# Tuning a minibinder against an Atopostipes ribonuclease inhibitor

The target is a ribonuclease inhibitor from Atopostipes, or possibly one domain of it.

Target sequence: MKIMVIDGDFMVTKDLMYAHLNRVFSFPKYFGSNLDALWDVLNESSEPTVVEFTHVNAVIEHLGKYGEKLVSIFHQLDEENEFYTVNFYPGEIKANK

Starting binder: SLEDIVEELKRLRMSVAIPYAMIKPKIMKSKSPGAKELMRKIRKEHKEIIASINSAIEAVQREIVKEEEEEEEEENN

A model of the two together, with the target as the first chain:
């Protein structure tokens, strides 16, 4: 069982998004850093994996439609791949100080 | 403390997710005629459980924010 935490707060640009995902998932050197390549590498594993996608709203704020596409990929992964369970957390409530 | 309650609820959330992730491949590989509908129902229930735990965490976090605001008001008076 793998437990992965990905964090939308680190996904400020497309390059930083892919760097963050690569750090968490340890993608192979041939990873092309695009959404089709991402889908393919995520589906190579057959080890049961729980993904906590934290600060999901932040990735939408940073990347707009591209961030929505990333979130959709993780929703599709949760629905279609028996080895992935993805839980989505919009963000934490913080006091104004 | 209320912060301790948040941490315990986050632990509960993970303790729900792990068993679900372990059974998911078994259901999806099943050739039973009802397996696809069963998977859909169980996934839906899992999401509802996670959402309920998240709602409880948010309620406790809102109370933490209220306490911090009350402390600031007392310090400013």
């Amino acid at each position: 069982m793998k437990i992965m935490v990905i964090d939308g707060d680190f996904m400020v640009t497309k390059d930083l998004m892919y760097a963050h995902l690569n750090r968490v998932f340890s993608f192979p050197k041939y990873f092309g850093s695009n959404l089709d390549a991402l889908w393919d590498v995520l589906n190579e594993s057959s080890e049961p994996t729980v993904v906590e996608f934290t600060h999901v709203n932040a990735v939408i704020e940073h990347l707009g439609k591209y961030g929505e596409k990333l979130v959709s990929i993780f929703h599709q992964l949760d629905e279609e791949n028996e080895f992935y369970t993805v839980n989505f957390y919009p963000g934490e409530i913080k006091a104004n100080k | 403390s209320l912060e301790d309650i948040v941490e315990e609820l986050k632990r509960l959330r993970m303790s729900v997710a792990i068993p679900y992730a372990m059974i998911k491949p078994k259901i999806m590989k099943s050739k039973s005629p009802g397996a696809k509908e069963l998977m859909r129902k169980i996934r839906k229930e899992h999401k509802e459980i996670i959402a309920s735990i998240n709602s409880a965490i948010e309620a406790v976090q809102r109370e933490i924010v209220k306490e911090e605001e009350e402390e600031e008001e007392e310090e400013n008076n």

Every structure and binding effect here is computed rather than measured.

## 1. Positions 20 and 68

Does changing Y to R at position 20 and E to Q at position 68 hurt the binder? Y20 rests on the target's T85, while E68 only grazes its A95.

Result: Yes, predicted binding falls sharply.

No reliable bound structure emerges. Losing the ring against T85 may be the larger cost, but the mutations are not separated.

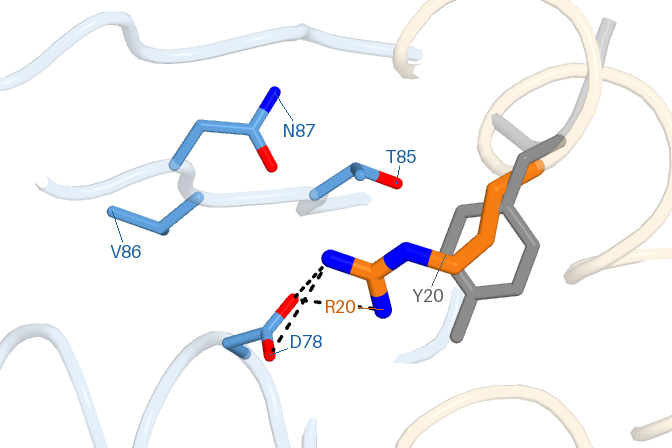
Y to R at position 20 near the target's D78, T85, V86 and N87, with the old side chain gray, the new one orange and target residues blue. Here and below, any dashes link polar atoms that lie close in one sampled model; the discussion ignores those that don't recur across predictions.

## 2. Positions 18 and 54

Suppose we change I to W at position 18 and N to S at position 54. What happens? I18 brushes the target's M1, I3 and V50, and N54 lies against its Y89.

Result: Binding would probably weaken.

The binder's placement becomes uncertain. Tryptophan may be too bulky, or serine too short to reach Y89.

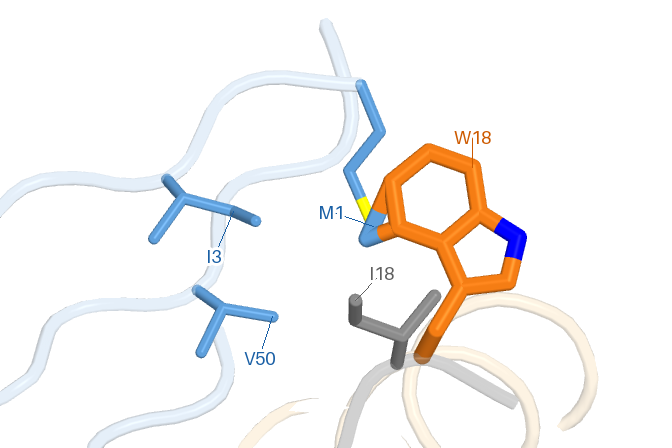
I to W at position 18, with the target's M1, I3 and V50.

## 3. Position 29

True or false: changing K to P at position 29, a loop residue leaning on the target's E82, leaves binding about the same.

Result: False; the mutant is predicted to bind better and becomes the running best.

Proline hardly reaches E82, but the binder's M14, Q61 and V65 gain contacts with the target's V50, E92 and I93, respectively. A stiffer loop may help seat both helices.

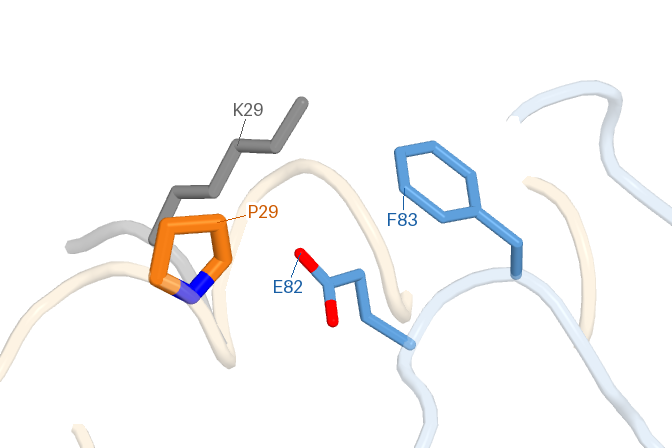
K to P at position 29, with the target's E82 and F83.

## 4. Positions 13 and 43

Does changing R to L at both positions 13 and 43 hurt? R13 forms a salt bridge with the target's E52, and both hydrogen-bonds to and lies against Y89. R43 pairs with the target's D78 and touches E79.

Result: Yes, modelled binding is far weaker.

The complex cannot be modelled with confidence. Leucine can make none of those polar bonds, though either mutation could be responsible.

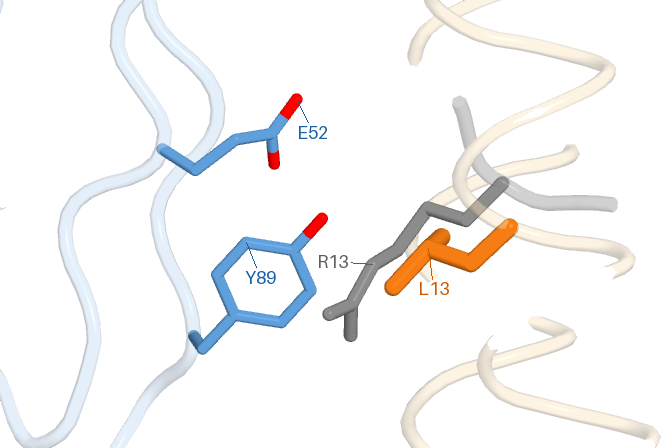
R to L at position 13, with the target's E52 and Y89.

## 5. Position 54

What if N becomes Q at position 54, where the binder meets the target's Y89?

Result: Binding would likely improve, so this mutation is kept.

Q54 also lies against Y89, while the binder's Q61 loses a contact with the target's E92. The longer amide may fit more comfortably, but the contacts do not explain the gain.

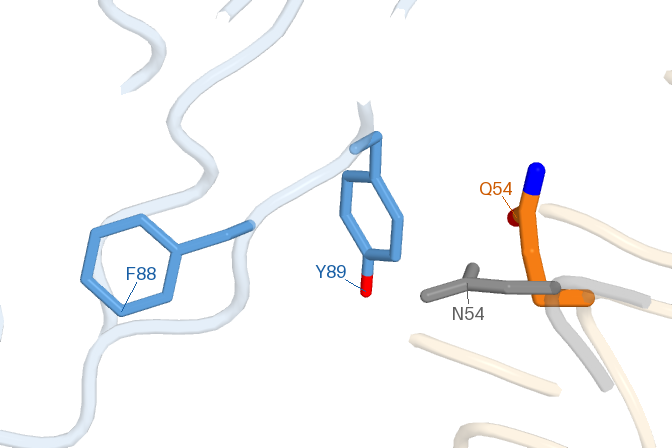
N to Q at position 54, with the target's F88 and Y89.

## 6. Positions 14 and 32

True or false: M to L at position 14 plus S to E at position 32 makes little difference. M14 covers the target's I3, V50 and E52, and S32, in the loop, has no lasting contact.

Result: False; predicted binding improves, and both mutations carry forward.

L14 retains only I3, and E32 stays off the target. Leucine's lower flexibility could help, but neither mutation can be credited alone.

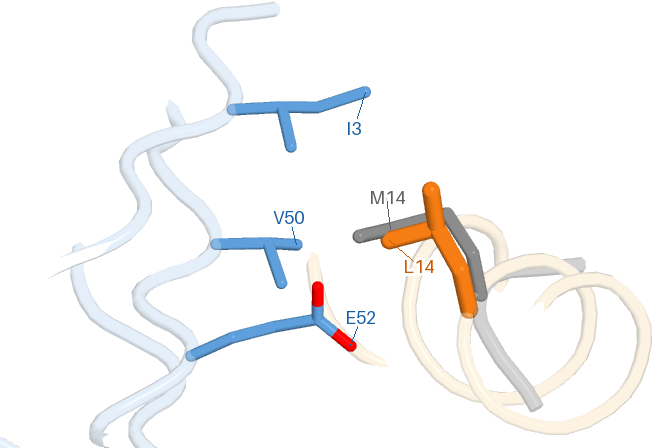
M to L at position 14, with the target's I3, V50 and E52.

## 7. Positions 43, 49 and 69

Does it hurt to change R to F at position 43, I to T at position 49 and E to L at position 69? R43 forms salt bridges with the target's D78 and E79. I49 has no steady partner, and E69 skims the target's A95.

Result: No, it is predicted to help, and all three join the running best.

F43 rests against D78, while T49 and L69 remain peripheral. The binder's H46 and K47 gain hydrogen bonds to the target's N87 and V86 backbone, respectively, and L14 reaches the target's E52. These gains may outweigh the lost salt bridges.

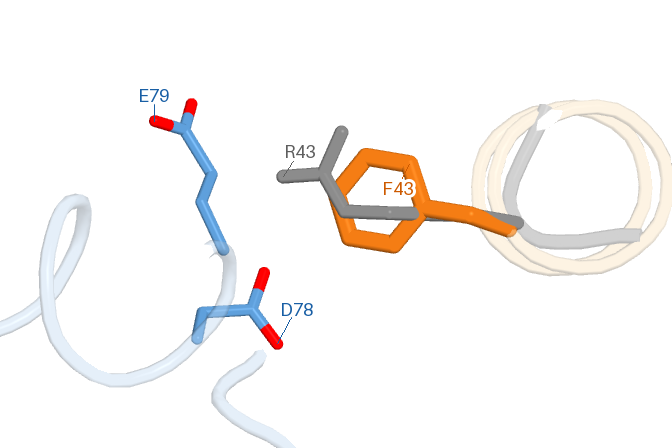
R to F at position 43, with the target's D78 and E79.

## 8. Positions 22, 25 and 43

Suppose we change M to K at position 22, P to E at position 25 and F to K at position 43. What follows? M22 touches the target's M1, P25 its E82 and F83, and F43 its D78.

Result: Binding would probably weaken greatly.

K22 still touches M1, and E25 hydrogen-bonds to M1's backbone. K43 pairs with D78 and bonds to the backbone of D78 and Y84. Yet the binder's R13 loses its bonds to the target's E52 and Y89, suggesting that the new contacts pull the binder out of position.

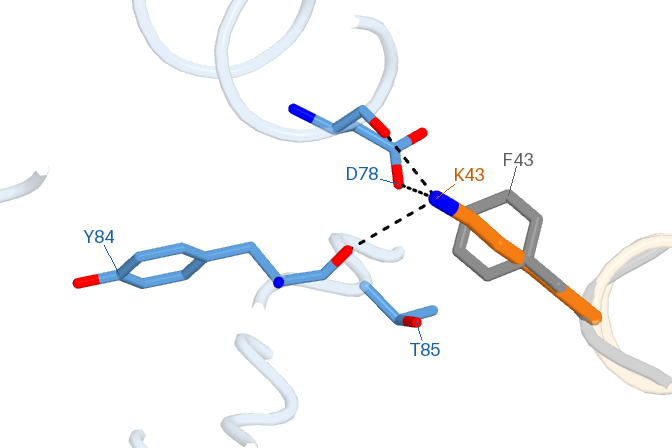
F to K at position 43, with the target's D78, Y84 and T85 and the old binder laid onto the new pose.

## 9. Position 20

True or false: changing Y to L at position 20, against the target's T85, leaves binding about equal.

Result: False; the mutant is predicted to bind worse.

Leucine still meets T85, but the binder's F43 leaves the target's D78. Since the arginine mutant also suffers, a broad ring may suit this flat strand surface best.

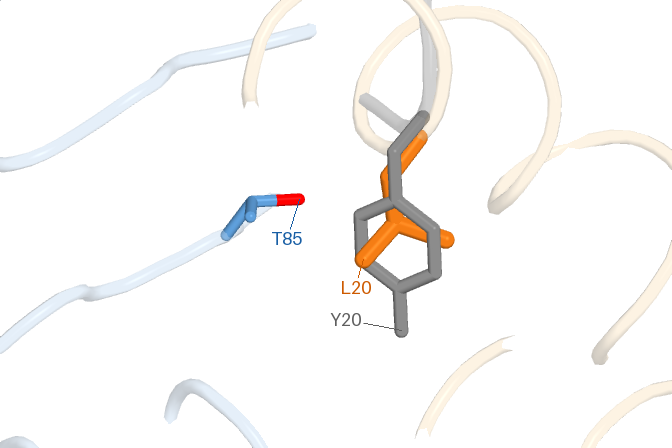
Y to L at position 20, with the target's T85.

## 10. Position 46

Does changing H to Y at position 46 hurt? H46 hydrogen-bonds to the target's N87.

Result: Yes, computed binding weakens.

Y46 keeps that bond and adds contact with the target's T85. However, the binder's K10 loses its salt bridge to the target's E92, and L14 and F43 lose contacts too. The larger ring probably nudges the helices aside.

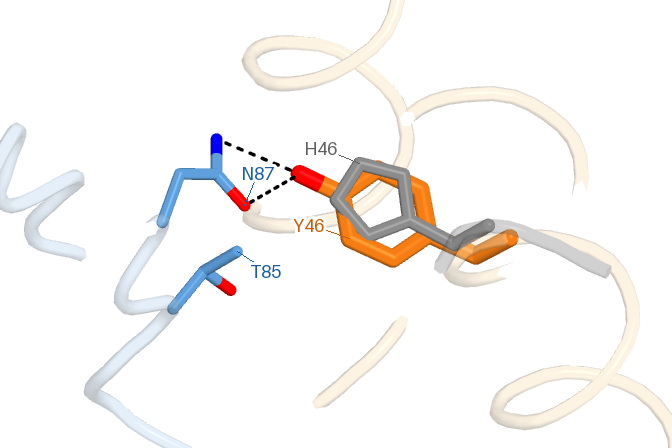
H to Y at position 46, with the target's T85 and N87.

## 11. Positions 13 and 43

What if R becomes K at position 13 and F becomes L at position 43? R13 engages the target's E52 and Y89, and F43 its D78.

Result: Binding would likely be much weaker.

K13 keeps the salt bridge but loses Y89, and L43 finds no steady partner. Charge alone may not replace arginine's flat, hydrogen-bonding tip, though the mutation at 43 could share the blame.

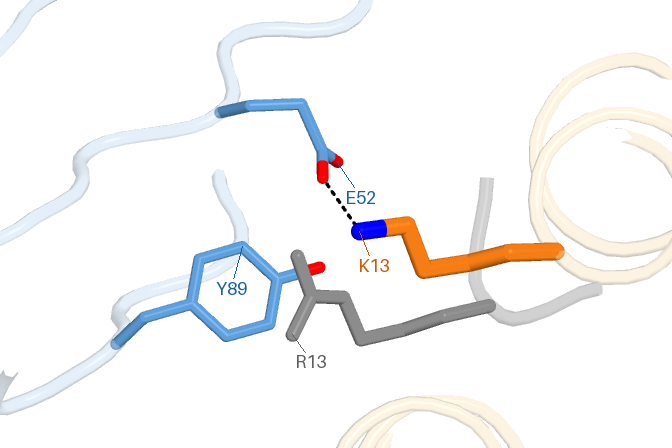
R to K at position 13, with the target's E52 and Y89.

## 12. Position 50

True or false: changing I to A at position 50, which sits against the target's N87 and Y89, hardly matters.

Result: False; predicted binding is far worse.

Alanine only grazes N87, and the binder's R13 loses its hydrogen bond to Y89. Isoleucine's bulk probably fills a gap and supports that neighboring bond.

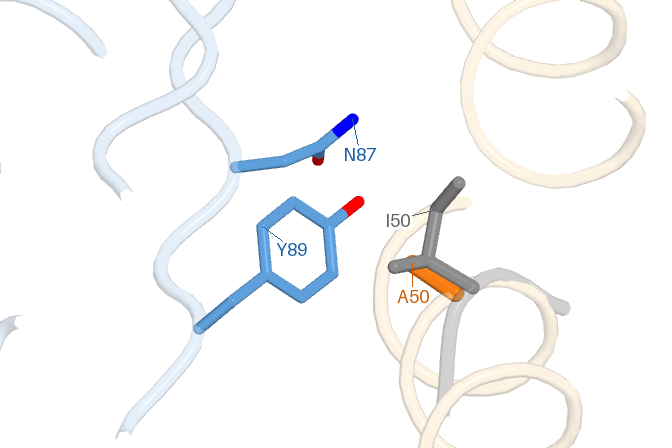
I to A at position 50, with the target's N87 and Y89.

## 13. Position 13

Does changing R to F at position 13, the partner of the target's E52 and Y89, hurt?

Result: Yes, it is predicted to hurt badly.

No dependable complex appears. A ring could lie against Y89 but supplies neither salt bridge nor hydrogen bond. This lone mutation supports the idea that arginine's combination of features matters.

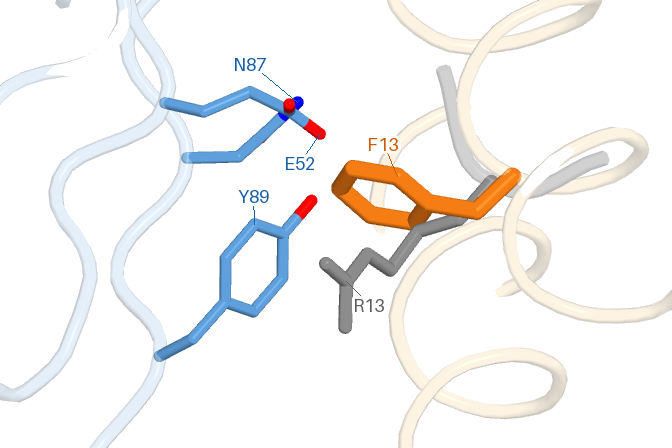
R to F at position 13, overlaid on the earlier pose, with the target's E52, N87 and Y89.

## 14. Positions 17, 29 and 47

Suppose we change A to Y at position 17, P to A at position 29 and K to R at position 47. What happens? A17 touches the target's V50, and P29 its E82. K47 pairs with the target's D78 and hydrogen-bonds to N87 and the V86 backbone.

Result: Binding would probably drop steeply.

The model finds no convincing placement. Tyrosine may crowd V50, although a looser loop or altered bonding at 47 could also contribute.

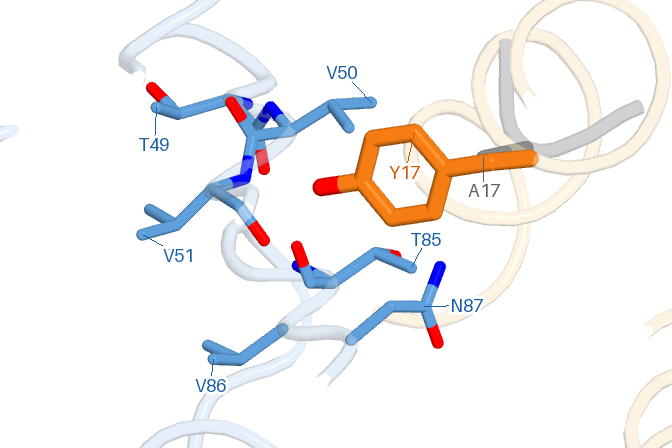
A to Y at position 17, overlaid on the earlier pose, with the target's V50, T85 and N87.

## 15. Positions 43 and 54

True or false: F to H at position 43 plus Q to M at position 54 leaves binding about equal. F43 rests on the target's D78, and Q54 now only brushes its Y89 and P90.

Result: False; the mutant is expected to bind worse.

H43 hydrogen-bonds to the target's E79, and M54 lies against Y89. The binder's R13 and H46 lose their hydrogen bonds to the target's Y89 and N87, which may cost more than is gained.

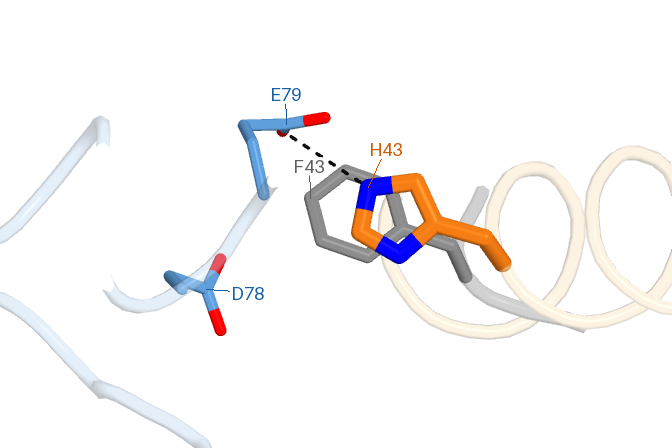
F to H at position 43, with the target's D78 and E79.

## 16. Positions 21, 24 and 58

Does it hurt to change A to I at position 21, K to H at position 24 and E to A at position 58? A21 touches the target's M1, and E58 its I93. K24 pairs with the target's D78 and bonds to the backbone of D78 and Y84.

Result: Yes, predicted binding suffers severely.

The bound arrangement is unresolved. Histidine, shorter and mostly neutral, is unlikely to reproduce lysine's network, but its effect is not isolated.

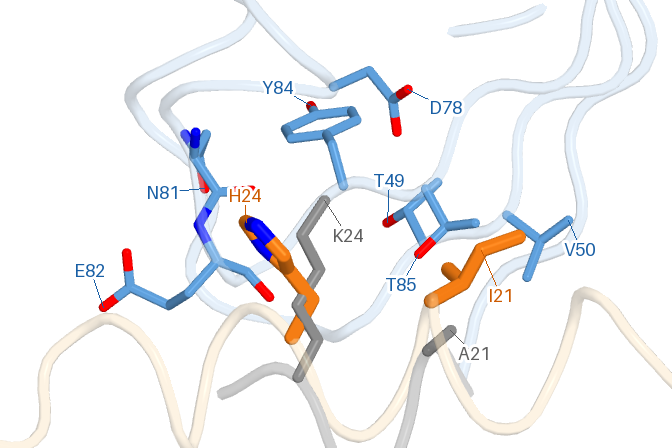
K to H at position 24 and A to I at position 21, overlaid on the earlier pose, with the target's V50, D78, E82 and Y84.

## 17. Position 17

What if A becomes M at position 17, facing the target's V50?

Result: Binding would likely weaken.

Methionine spreads across the target's V50, E52, T85 and N87, but the binder's I50 loses the target's Y89, and Q61 its bond to the I93 backbone. Extra bulk seems to prop the surfaces apart.

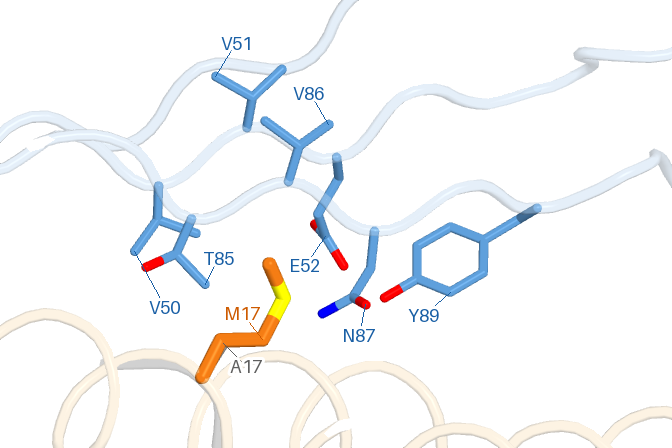
A to M at position 17, with the target's V50, E52, T85 and N87.

## 18. Positions 17, 47 and 54

True or false: A to D at position 17, K to N at position 47 and Q to V at position 54 together change little. A17 meets the target's V50, K47 bonds to its D78, V86 and N87, and Q54 skims its Y89 and P90.

Result: False; modelled binding is far worse.

No trustworthy pose results. Plausible causes include burying a charge against V50 and losing the salt bridge to D78.

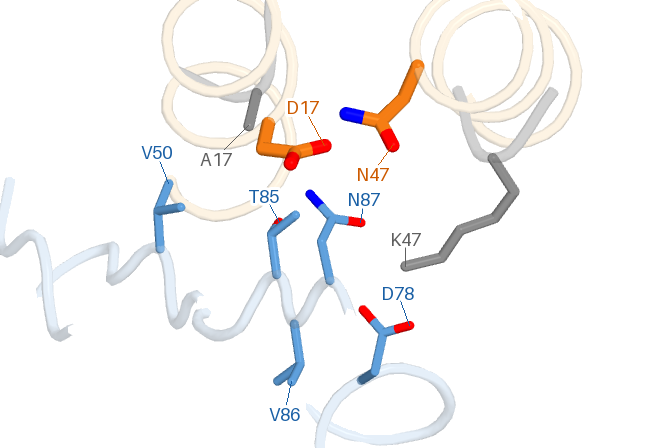
K to N at position 47 and A to D at position 17, overlaid on the earlier pose, with the target's V50, D78, V86 and N87.

## What this target wants

The overall best is mutant 7, which also carries the mutations from mutants 3, 5 and 6. It has a confidently modelled interface and is predicted to bind far better than the start.

Final binder: SLEDIVEELKRLRLSVAIPYAMIKPKIMPSKEPGAKELMRKIFKEHKETIASIQSAIEAVQREIVKEELEEEEEENN

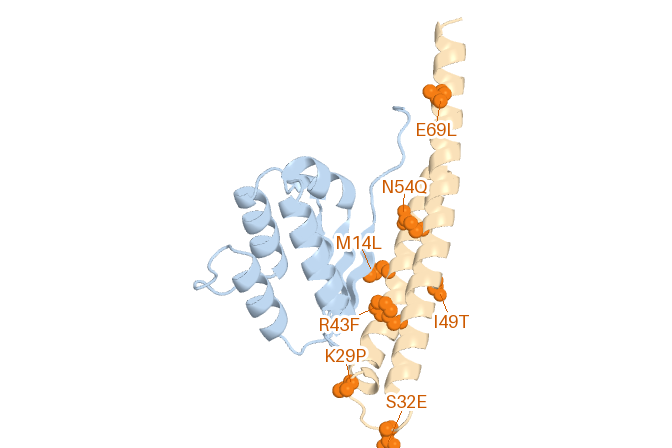
The final complex, with the target pale blue, the binder pale orange and side chains that differ from the start as orange spheres.

The predictions favor a binder with arginine at 13, joining the target's E52 and Y89, and a bulky hydrophobic residue at 50 against its N87 and Y89. They prefer alanine at 17 opposite the target's V50, tyrosine at 20 over T85 and histidine at 46 beside N87. Proline at 29 and glutamine at 54 each help on their own.

The binder's K24 and K47 hold the target's D78 and nearby backbone, though they are only tested in combinations, as are the retained L14 and F43. Untested on their own, K10 pairs with the target's E92, and binder positions 58, 61, 62 and 65 cover its I93.

The predictions argue against replacing R13, shrinking I50 or enlarging A17 or H46. Added local contacts tend not to pay when they disturb bonds elsewhere in the interface.